# Editing a nanobody against a glucose-subfamily PTS IIA component

A loop methionine stands out on the glucose-subfamily PTS system IIA component from Atopobiaceae: the starting nanobody's CDR2 both leans on its side chain and hydrogen-bonds to its backbone. Nearby, CDR1 and CDR3 cover mostly nonpolar strands that also carry a glutamate. All structures and binding effects here are computed, not measured.

Target sequence: MGLFDRMKRGKKGVDERGEALVVKAPASGTVVRMEDLPDPVFAGGMMGRAVGIRPECGEVFAPVDGTILAAMPHAFGLACEDGVEVIVHVGVDTVEMKGDGFDVKVKKGQTVKAGSALVAFDRDKVAKAGYDDTVIMAVSNSGDLEEQGRRVKVAEAENVEVGDTLITVAR

Starting nanobody, numbered sequentially along the chain: QLQLVESGGGLVQAGGSMRLSCAASGSVRFYIEGWHRQAPGKQRELVAAIFRSGTQYDDSVKGRFTISRDNTKNTVYLQMNSLKVEDTAVYYCARVDVIDYGEEYWGQGTQVTVSS

Predicted starting complex, target first:
């Protein structure tokens, strides 16, 4: 009896915390690979390992549990566990809009959970102003993390919904 | 408030080397750092930039200048080798906030003079 019984039930109790920190999609839409991002600095990997989302709507959410280190209408810097740093940048050159059409939901110093609202923005205003509304997310210290042996990987999905796994960072 | 202090400028013969330093006071995150220069009668131009995971150089200095950063000292360096008379300029360090591109921080500048 013992051989078959314990082998069949041996999967229970596996540590499902995961081998990696999950960085979730901050918006729903079509995934844009780093090299295809419409911002050359992010596309070149110069702000760390990045990925984009062509958003379906103007709602952007926290991709991790963490602390807001910087919050502007168009961009957010977050610190999360294990020293991982994440940027969420709403659109390309949208700083030039000076917050017009952006309703910021968080403040510097605030603690958030993944899925908390960061900003709601008016996609029609962004388009009328002539800017690309691609949401860019980057693990900004990915170079340091990889030097420490912590791999940073982007999921192979072509489409995501808010909360889907988009980037993983090895522990 | 972030303050930037350059050091290391001066007089050097053509073909020589010089290292500029830019120390920042205060805690900073999410910045792009760089060196700019302004020769007499010319506009200020970017020389080199350092990002979290990469660098960029003006074509006139590629292979001769190297930008680097020591995060423990919050200091950015510009190593200048094989200097030419046309490198003569006032050199400024700068930081640009990636989150709010309207926030730029500049040093006071340091003169570099390359004699023939």
């Amino acid at each position: 009896m013992g051989l078959f019984d314990r082998m069949k039930r041996g999967k229970k109790g596996v540590d499902e915390r995961g081998e990696a920190l999950v960085v979730k999609a901050p918006a729903s839409g079509t995934v844009v690979r780093m090299e295809d991002l419409p911002d050359p600095v992010f596309a070149g990997g110069m702000m760390g390992r990045a990925v984009g989302i062509r958003p379906e709507c103007g709602e952007v959410f926290a991709p991790v549990d963490g602390t807001i280190l910087a919050a502007m209408p168009h961009a957010f810097g977050l610190a999360c566990e294990d020293g991982v740093e994440v940027i969420v940048h709403v659109g390309v050159d949208t700083v030039e809009m000076k917050g017009d059409g952006f309703d910021v939901k968080v403040k510097k110093g605030q603690t958030v959970k993944a899925g908390s609202a960061l900003v709601a923005f008016d996609r029609d205003k962004v388009a009328k102003a002539g800017y690309d509304d691609t949401v860019i997310m980057a693990v900004s210290n990915s170079g340091d993390l990889e030097e420490q042996g912590r791999r940073v990987k982007v999921a192979e999905a072509e489409n995501v919904e808010v909360g889907d796994t988009l980037i993983t960072v090895a522990r | 408030q972030l303050q930037l202090v350059e050091s290391g400028g001066g007089l050097v013969q053509a073909g020589g080397s010089m290292r500029l330093s830019c120390a920042a006071s205060g805690s900073v995150r999410f910045y792009i750092e760089g060196w700019h220069r302004q020769a007499p009668g010319k506009q200020r131009e970017l020389v080199a930039a350092i990002f979290r995971s990469g660098t960029q150089y003006d074509d006139s200095v590629k292979g001769r200048f190297t930008i680097s950063r020591d995060n423990t000292k919050n200091t950015v360096y510009l190593q200048m080798n094989s200097l030419k008379v046309e490198d003569t300029a006032v050199y400024y360090c700068a930081r640009v906030d990636v989150i709010d591109y309207g926030e730029e921080y500049w040093g006071q500048g340091t003169q570099v003079t390359v004699s023939s």

## Trial 1: R to N at position 52, G to A at position 54

In CDR2, R52 forms salt bridges with the target's E85 and D144 and a backbone hydrogen bond with its M46, which G54 only grazes. The edited design ranks higher than the start and becomes the template for further edits.

N52 hydrogen-bonds to the target's S140 backbone, A54 rests on M46, and the intervening S53 now bonds to D144. These contacts may outweigh the lost salt bridges, though this trial cannot separate the edits.

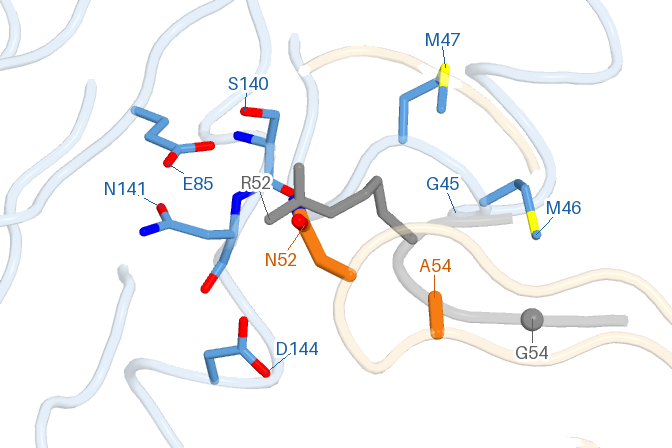
R to N at 52 and G to A at 54 near target M46, E85, S140 and D144, with old side chains gray, new ones orange and target residues blue. Dashes in these pictures mark polar contacts in a single prediction; the description keeps to bonds found in a majority of the models.

## Trial 2: R to L at position 29

R29, in CDR1, lies against the target's L69 and forms a salt bridge with E85. Leucine scores below the template. It hardly reaches either residue, suggesting that arginine's length and charge are useful here.

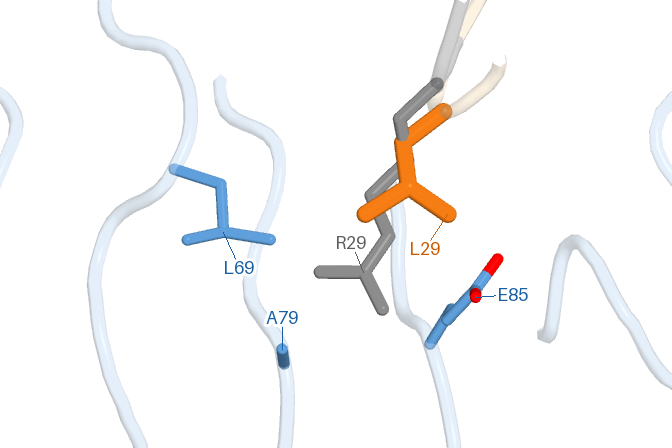
R to L at 29, beside target L69, A79 and E85.

## Trial 3: D to N at position 97

D97, in CDR3, has no lasting contact with the target. The edit is predicted to be advantageous and is carried forward.

N97 only brushes the target's A70, but the binder's F30 gains contact with E85, and its I99 trades a hydrogen bond to H74 for contact with F76 and G77. Removing a negative charge near an acidic surface may help indirectly.

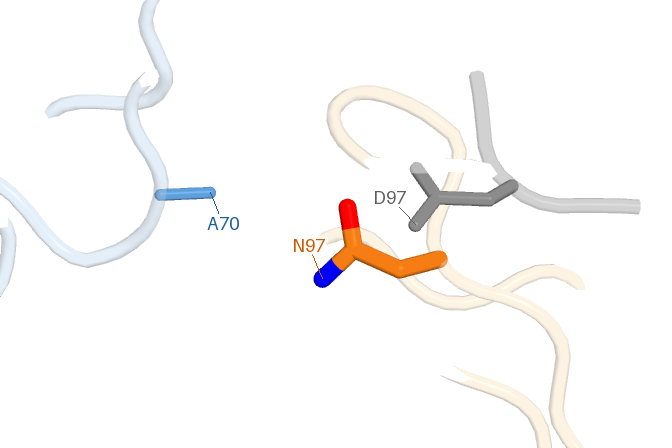
D to N at 97, with target A70.

## Trial 4: F to N at position 30, E to A at position 103

F30, in CDR1, covers the target's strands around L69, G77 and I87, while E103, in CDR3, forms a salt bridge with the target's K108. This variant ranks far lower. It cannot be placed reliably on the target; losing the ring, the charge pair or both could be responsible.

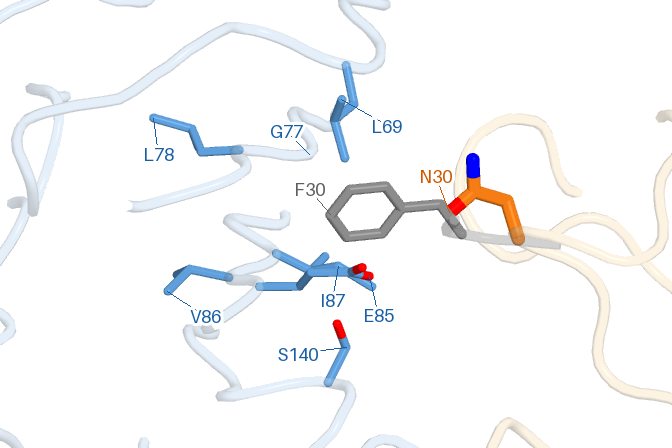
F to N at 30, with target L69, G77, E85 and I87.

## Trial 5: A to G at position 54

The binder's A54 sits against the target's M46. Restoring glycine gives a poorer predicted binder. That contact fades, and neighbouring CDR2 residues give up packing against the target's S140 and N141. The reversal isolates position 54 and suggests that its methyl group helps seat the loop.

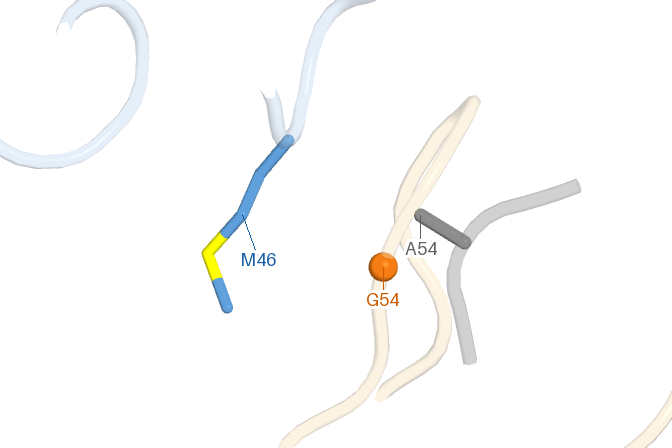
A to G at 54, next to target M46.

## Trial 6: F to W at position 30

The binder's F30 touches the target's L69, G77, L78 and E85 through I87. With tryptophan, the design scores below the template. W30 retains only L69, G77 and I87, so the larger ring probably fits this surface less closely.

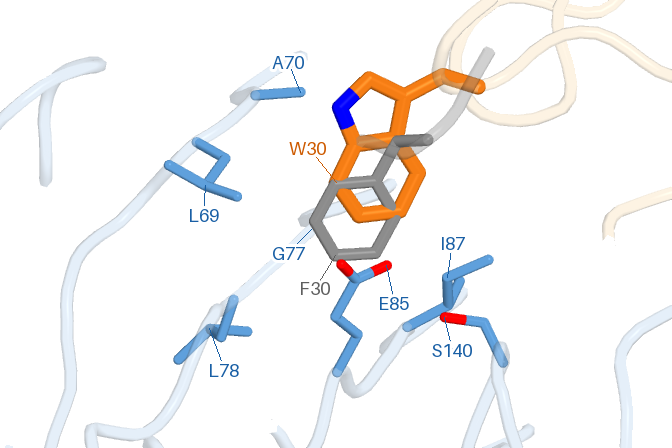
F to W at 30, among target L69, G77, L78, E85 and I87.

## Trial 7: F to I at position 51

F51, in CDR2, rests on the target's M47 and S140. The isoleucine variant is expected to be a much weaker binder. I51 touches M46 and M47 but leaves S140, and the binder's F30 and I99 lose some strand contact. A branched side chain may seat the loops less well than a flat ring.

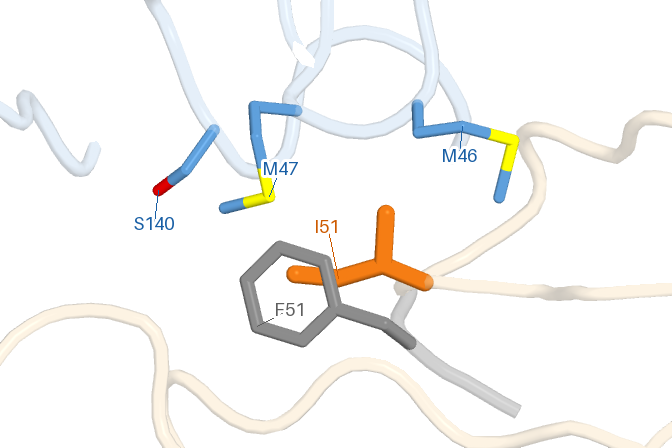
F to I at 51, with target M46, M47 and S140.

## Trial 8: R to I at position 29, F to I at position 30

The binder's R29 pairs with the target's E85, and F30 spreads over the adjoining strands. Together, the edits are predicted to be very damaging. I29 still touches the target's L69 and E85 but cannot form a salt bridge, while I30 merely skims A70 and G77. Hydrophobicity alone seems insufficient, though neither edit can be singled out.

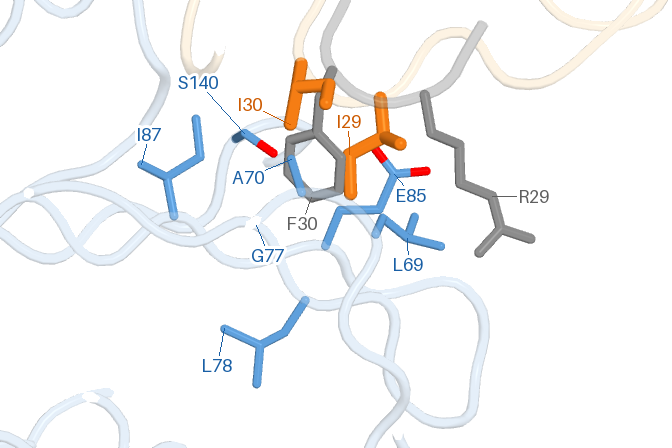
R to I at 29 and F to I at 30, near target L69, G77, E85 and I87.

## Trial 9: I to A at position 99

I99, in CDR3, occupies a nonpolar target patch that includes A70, M72, A75, F76 and I87. Alanine ranks lower. Only the A75 contact survives, presumably because a methyl group is too small to cover the patch.

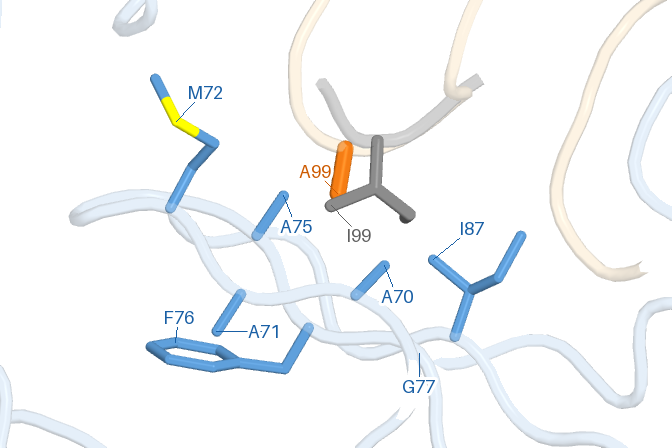
I to A at 99, with target A70, M72, A75, F76 and I87.

## Trial 10: I to W at position 99

The same I99 also touches the target's A71 and G77. Tryptophan makes a better predicted binder and joins the template.

W99 keeps the patch except A71, and adds a backbone hydrogen bond to the target's H74. The pose shifts: the binder's I32, S53 and D100 gain packing against M46, D144 and V95 respectively, while its F30 leaves G77, E85 and I87. The broad indole probably buries more nonpolar surface, although the shift may also contribute.

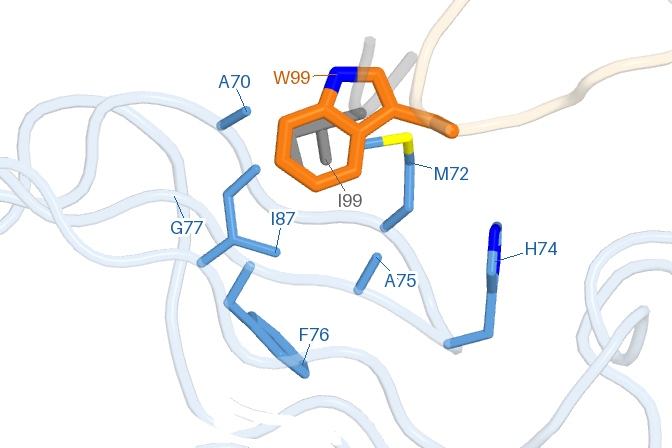
I to W at 99, among target A70, M72, H74, F76 and I87.

## Trial 11: I to V at position 32

I32, in CDR1, lies against the target's M46 and M47. Valine scores far below the template. It makes no steady target contact, and the binder's Y101 loses its hydrogen bond to the target's D39. Isoleucine's extra carbon appears necessary to reach the methionines.

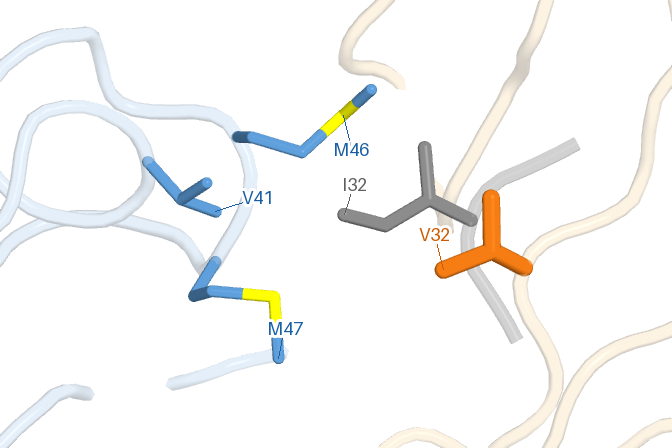
I to V at 32, beside target V41, M46 and M47.

## Trial 12: F to H at position 30, I to V at position 32

The binder's F30 now rests on the target's L69 and A70, and I32 on M46 and M47. This combination ranks far lower. H30 hydrogen-bonds to the target's E85, but V32 scarcely meets M47. Valine alone has a large predicted cost, so histidine's own effect is unclear.

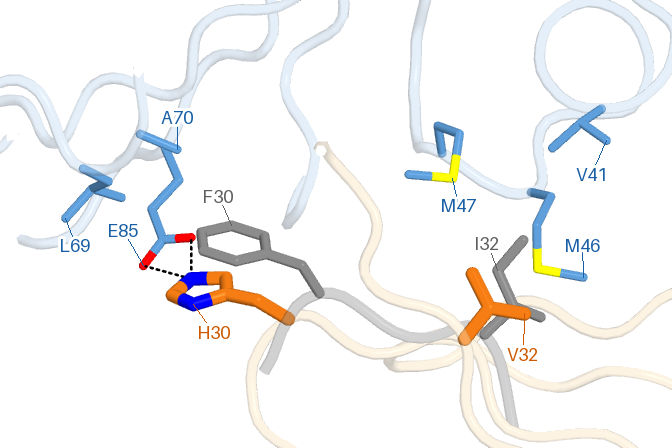
F to H at 30 and I to V at 32, with target M46, M47, L69 and E85.

## Trial 13: R to L at position 29, F to Y at position 30

Both binder residues touch the target's L69, with R29 also bridging to E85 and F30 meeting A70. The result is a much poorer predicted binder. L29 has no lasting contact, and Y30 keeps only L69. The missing salt bridge probably contributes, as in trial 2; tyrosine's share is unresolved.

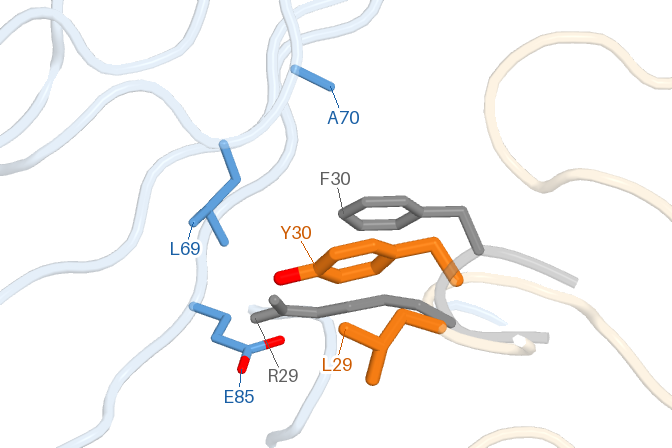
R to L at 29 and F to Y at 30, near target L69, A70 and E85.

## Trial 14: R to N at position 29, F to L at position 30

R29 and F30 supply CDR1's contacts with the target's L69, A70 and E85. Replacing them this way is predicted to be severely damaging. No dependable pose emerges, so blaming the lost charge and ring remains an inference.

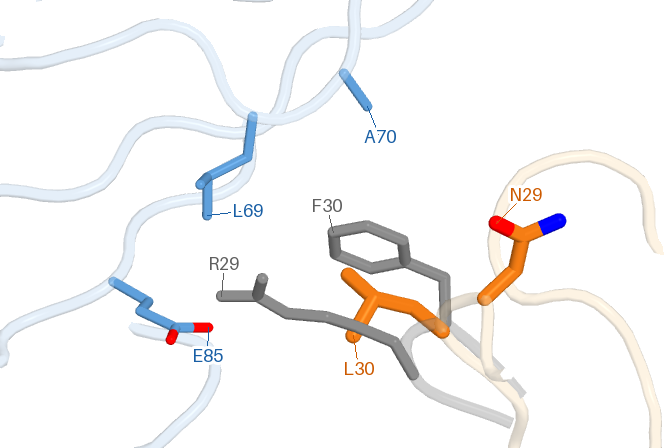
R to N at 29 and F to L at 30, overlaid on the template's pose beside target L69, A70 and E85.

## Trial 15: Y to P at position 101

Y101, in CDR3, hydrogen-bonds to the target's D39 and lies against both it and V41. Proline scores far below the template. It touches the target's V95 instead, and some CDR1 and CDR2 contacts also disappear. The cause could be tyrosine's lost interactions or proline's constraint on the backbone.

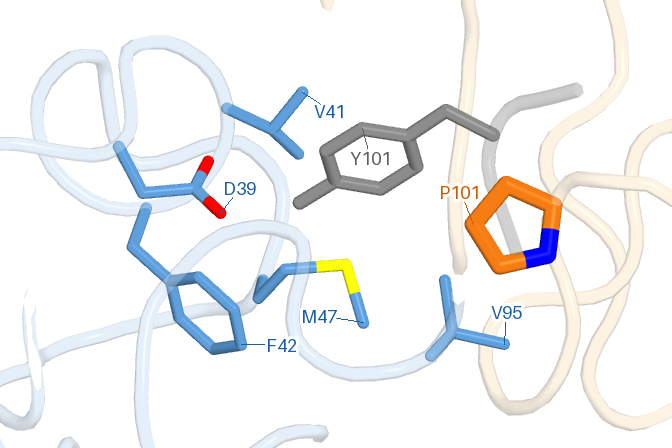
Y to P at 101, with target D39, V41 and V95.

## Trial 16: W to L at position 99

The binder's W99 covers the target's A70, M72, A75 through G77, and I87. Leucine is expected to give a weaker binder. It keeps the backbone hydrogen bond to the target's H74 but otherwise meets only A75 and I87, suggesting that tryptophan's advantage lies in coverage.

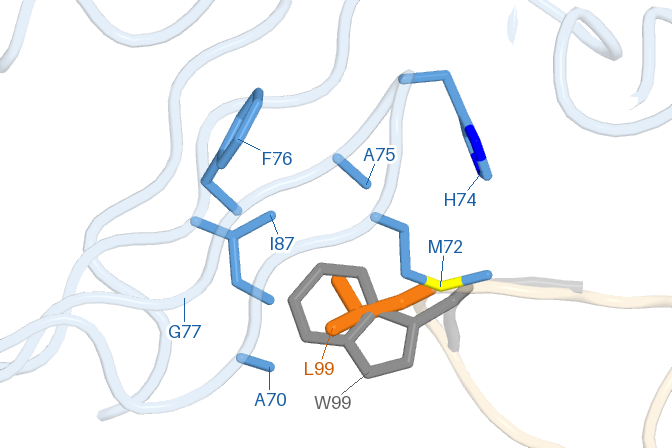
W to L at 99, among target M72, H74, A75 and I87.

## What the target wants from a binder

The best design overall comes from trial 10 and carries R to N at position 52, G to A at 54, D to N at 97 and I to W at 99. It ranks far higher than the start, with moderate confidence in its predicted interface.

Final sequence: QLQLVESGGGLVQAGGSMRLSCAASGSVRFYIEGWHRQAPGKQRELVAAIFNSATQYDDSVKGRFTISRDNTKNTVYLQMNSLKVEDTAVYYCARVNVWDYGEEYWGQGTQVTVSS

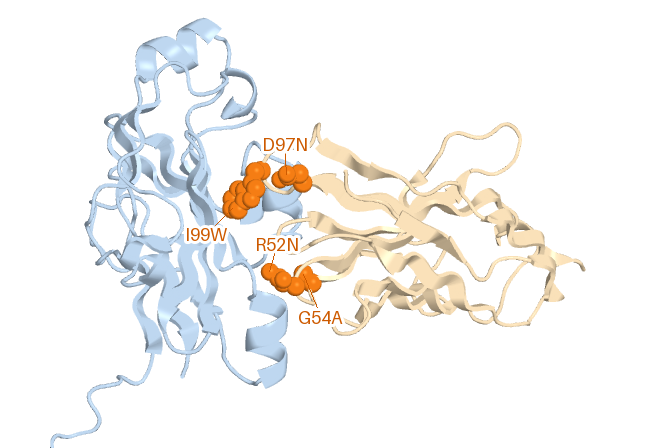
The final complex, with the target pale blue, the binder pale orange and side chains that differ from the start as orange spheres.

On the target's strands, the predictions favor a large aromatic at binder position 99, where tryptophan outranks isoleucine and leucine, and alanine falls below isoleucine. They also favor arginine at 29 to pair with the target's E85, and phenylalanine at 30, although only tryptophan is tried there alone.

Around the target's M46 and M47, they favor nonpolar binder side chains of particular shapes: isoleucine at 32, phenylalanine at 51 and alanine at 54. Tyrosine at 101 suits the target's D39 and V41, and neutral asparagine is preferred to aspartate at 97. The binder's N52 and S53 provide hydrogen bonds to the target's S140 and D144, but their separate value is untested.

The predictions argue against shortening the side chains at 32, 54 or 99, removing the charge at 29, enlarging the ring at 30, or placing isoleucine at 51 or proline at 101.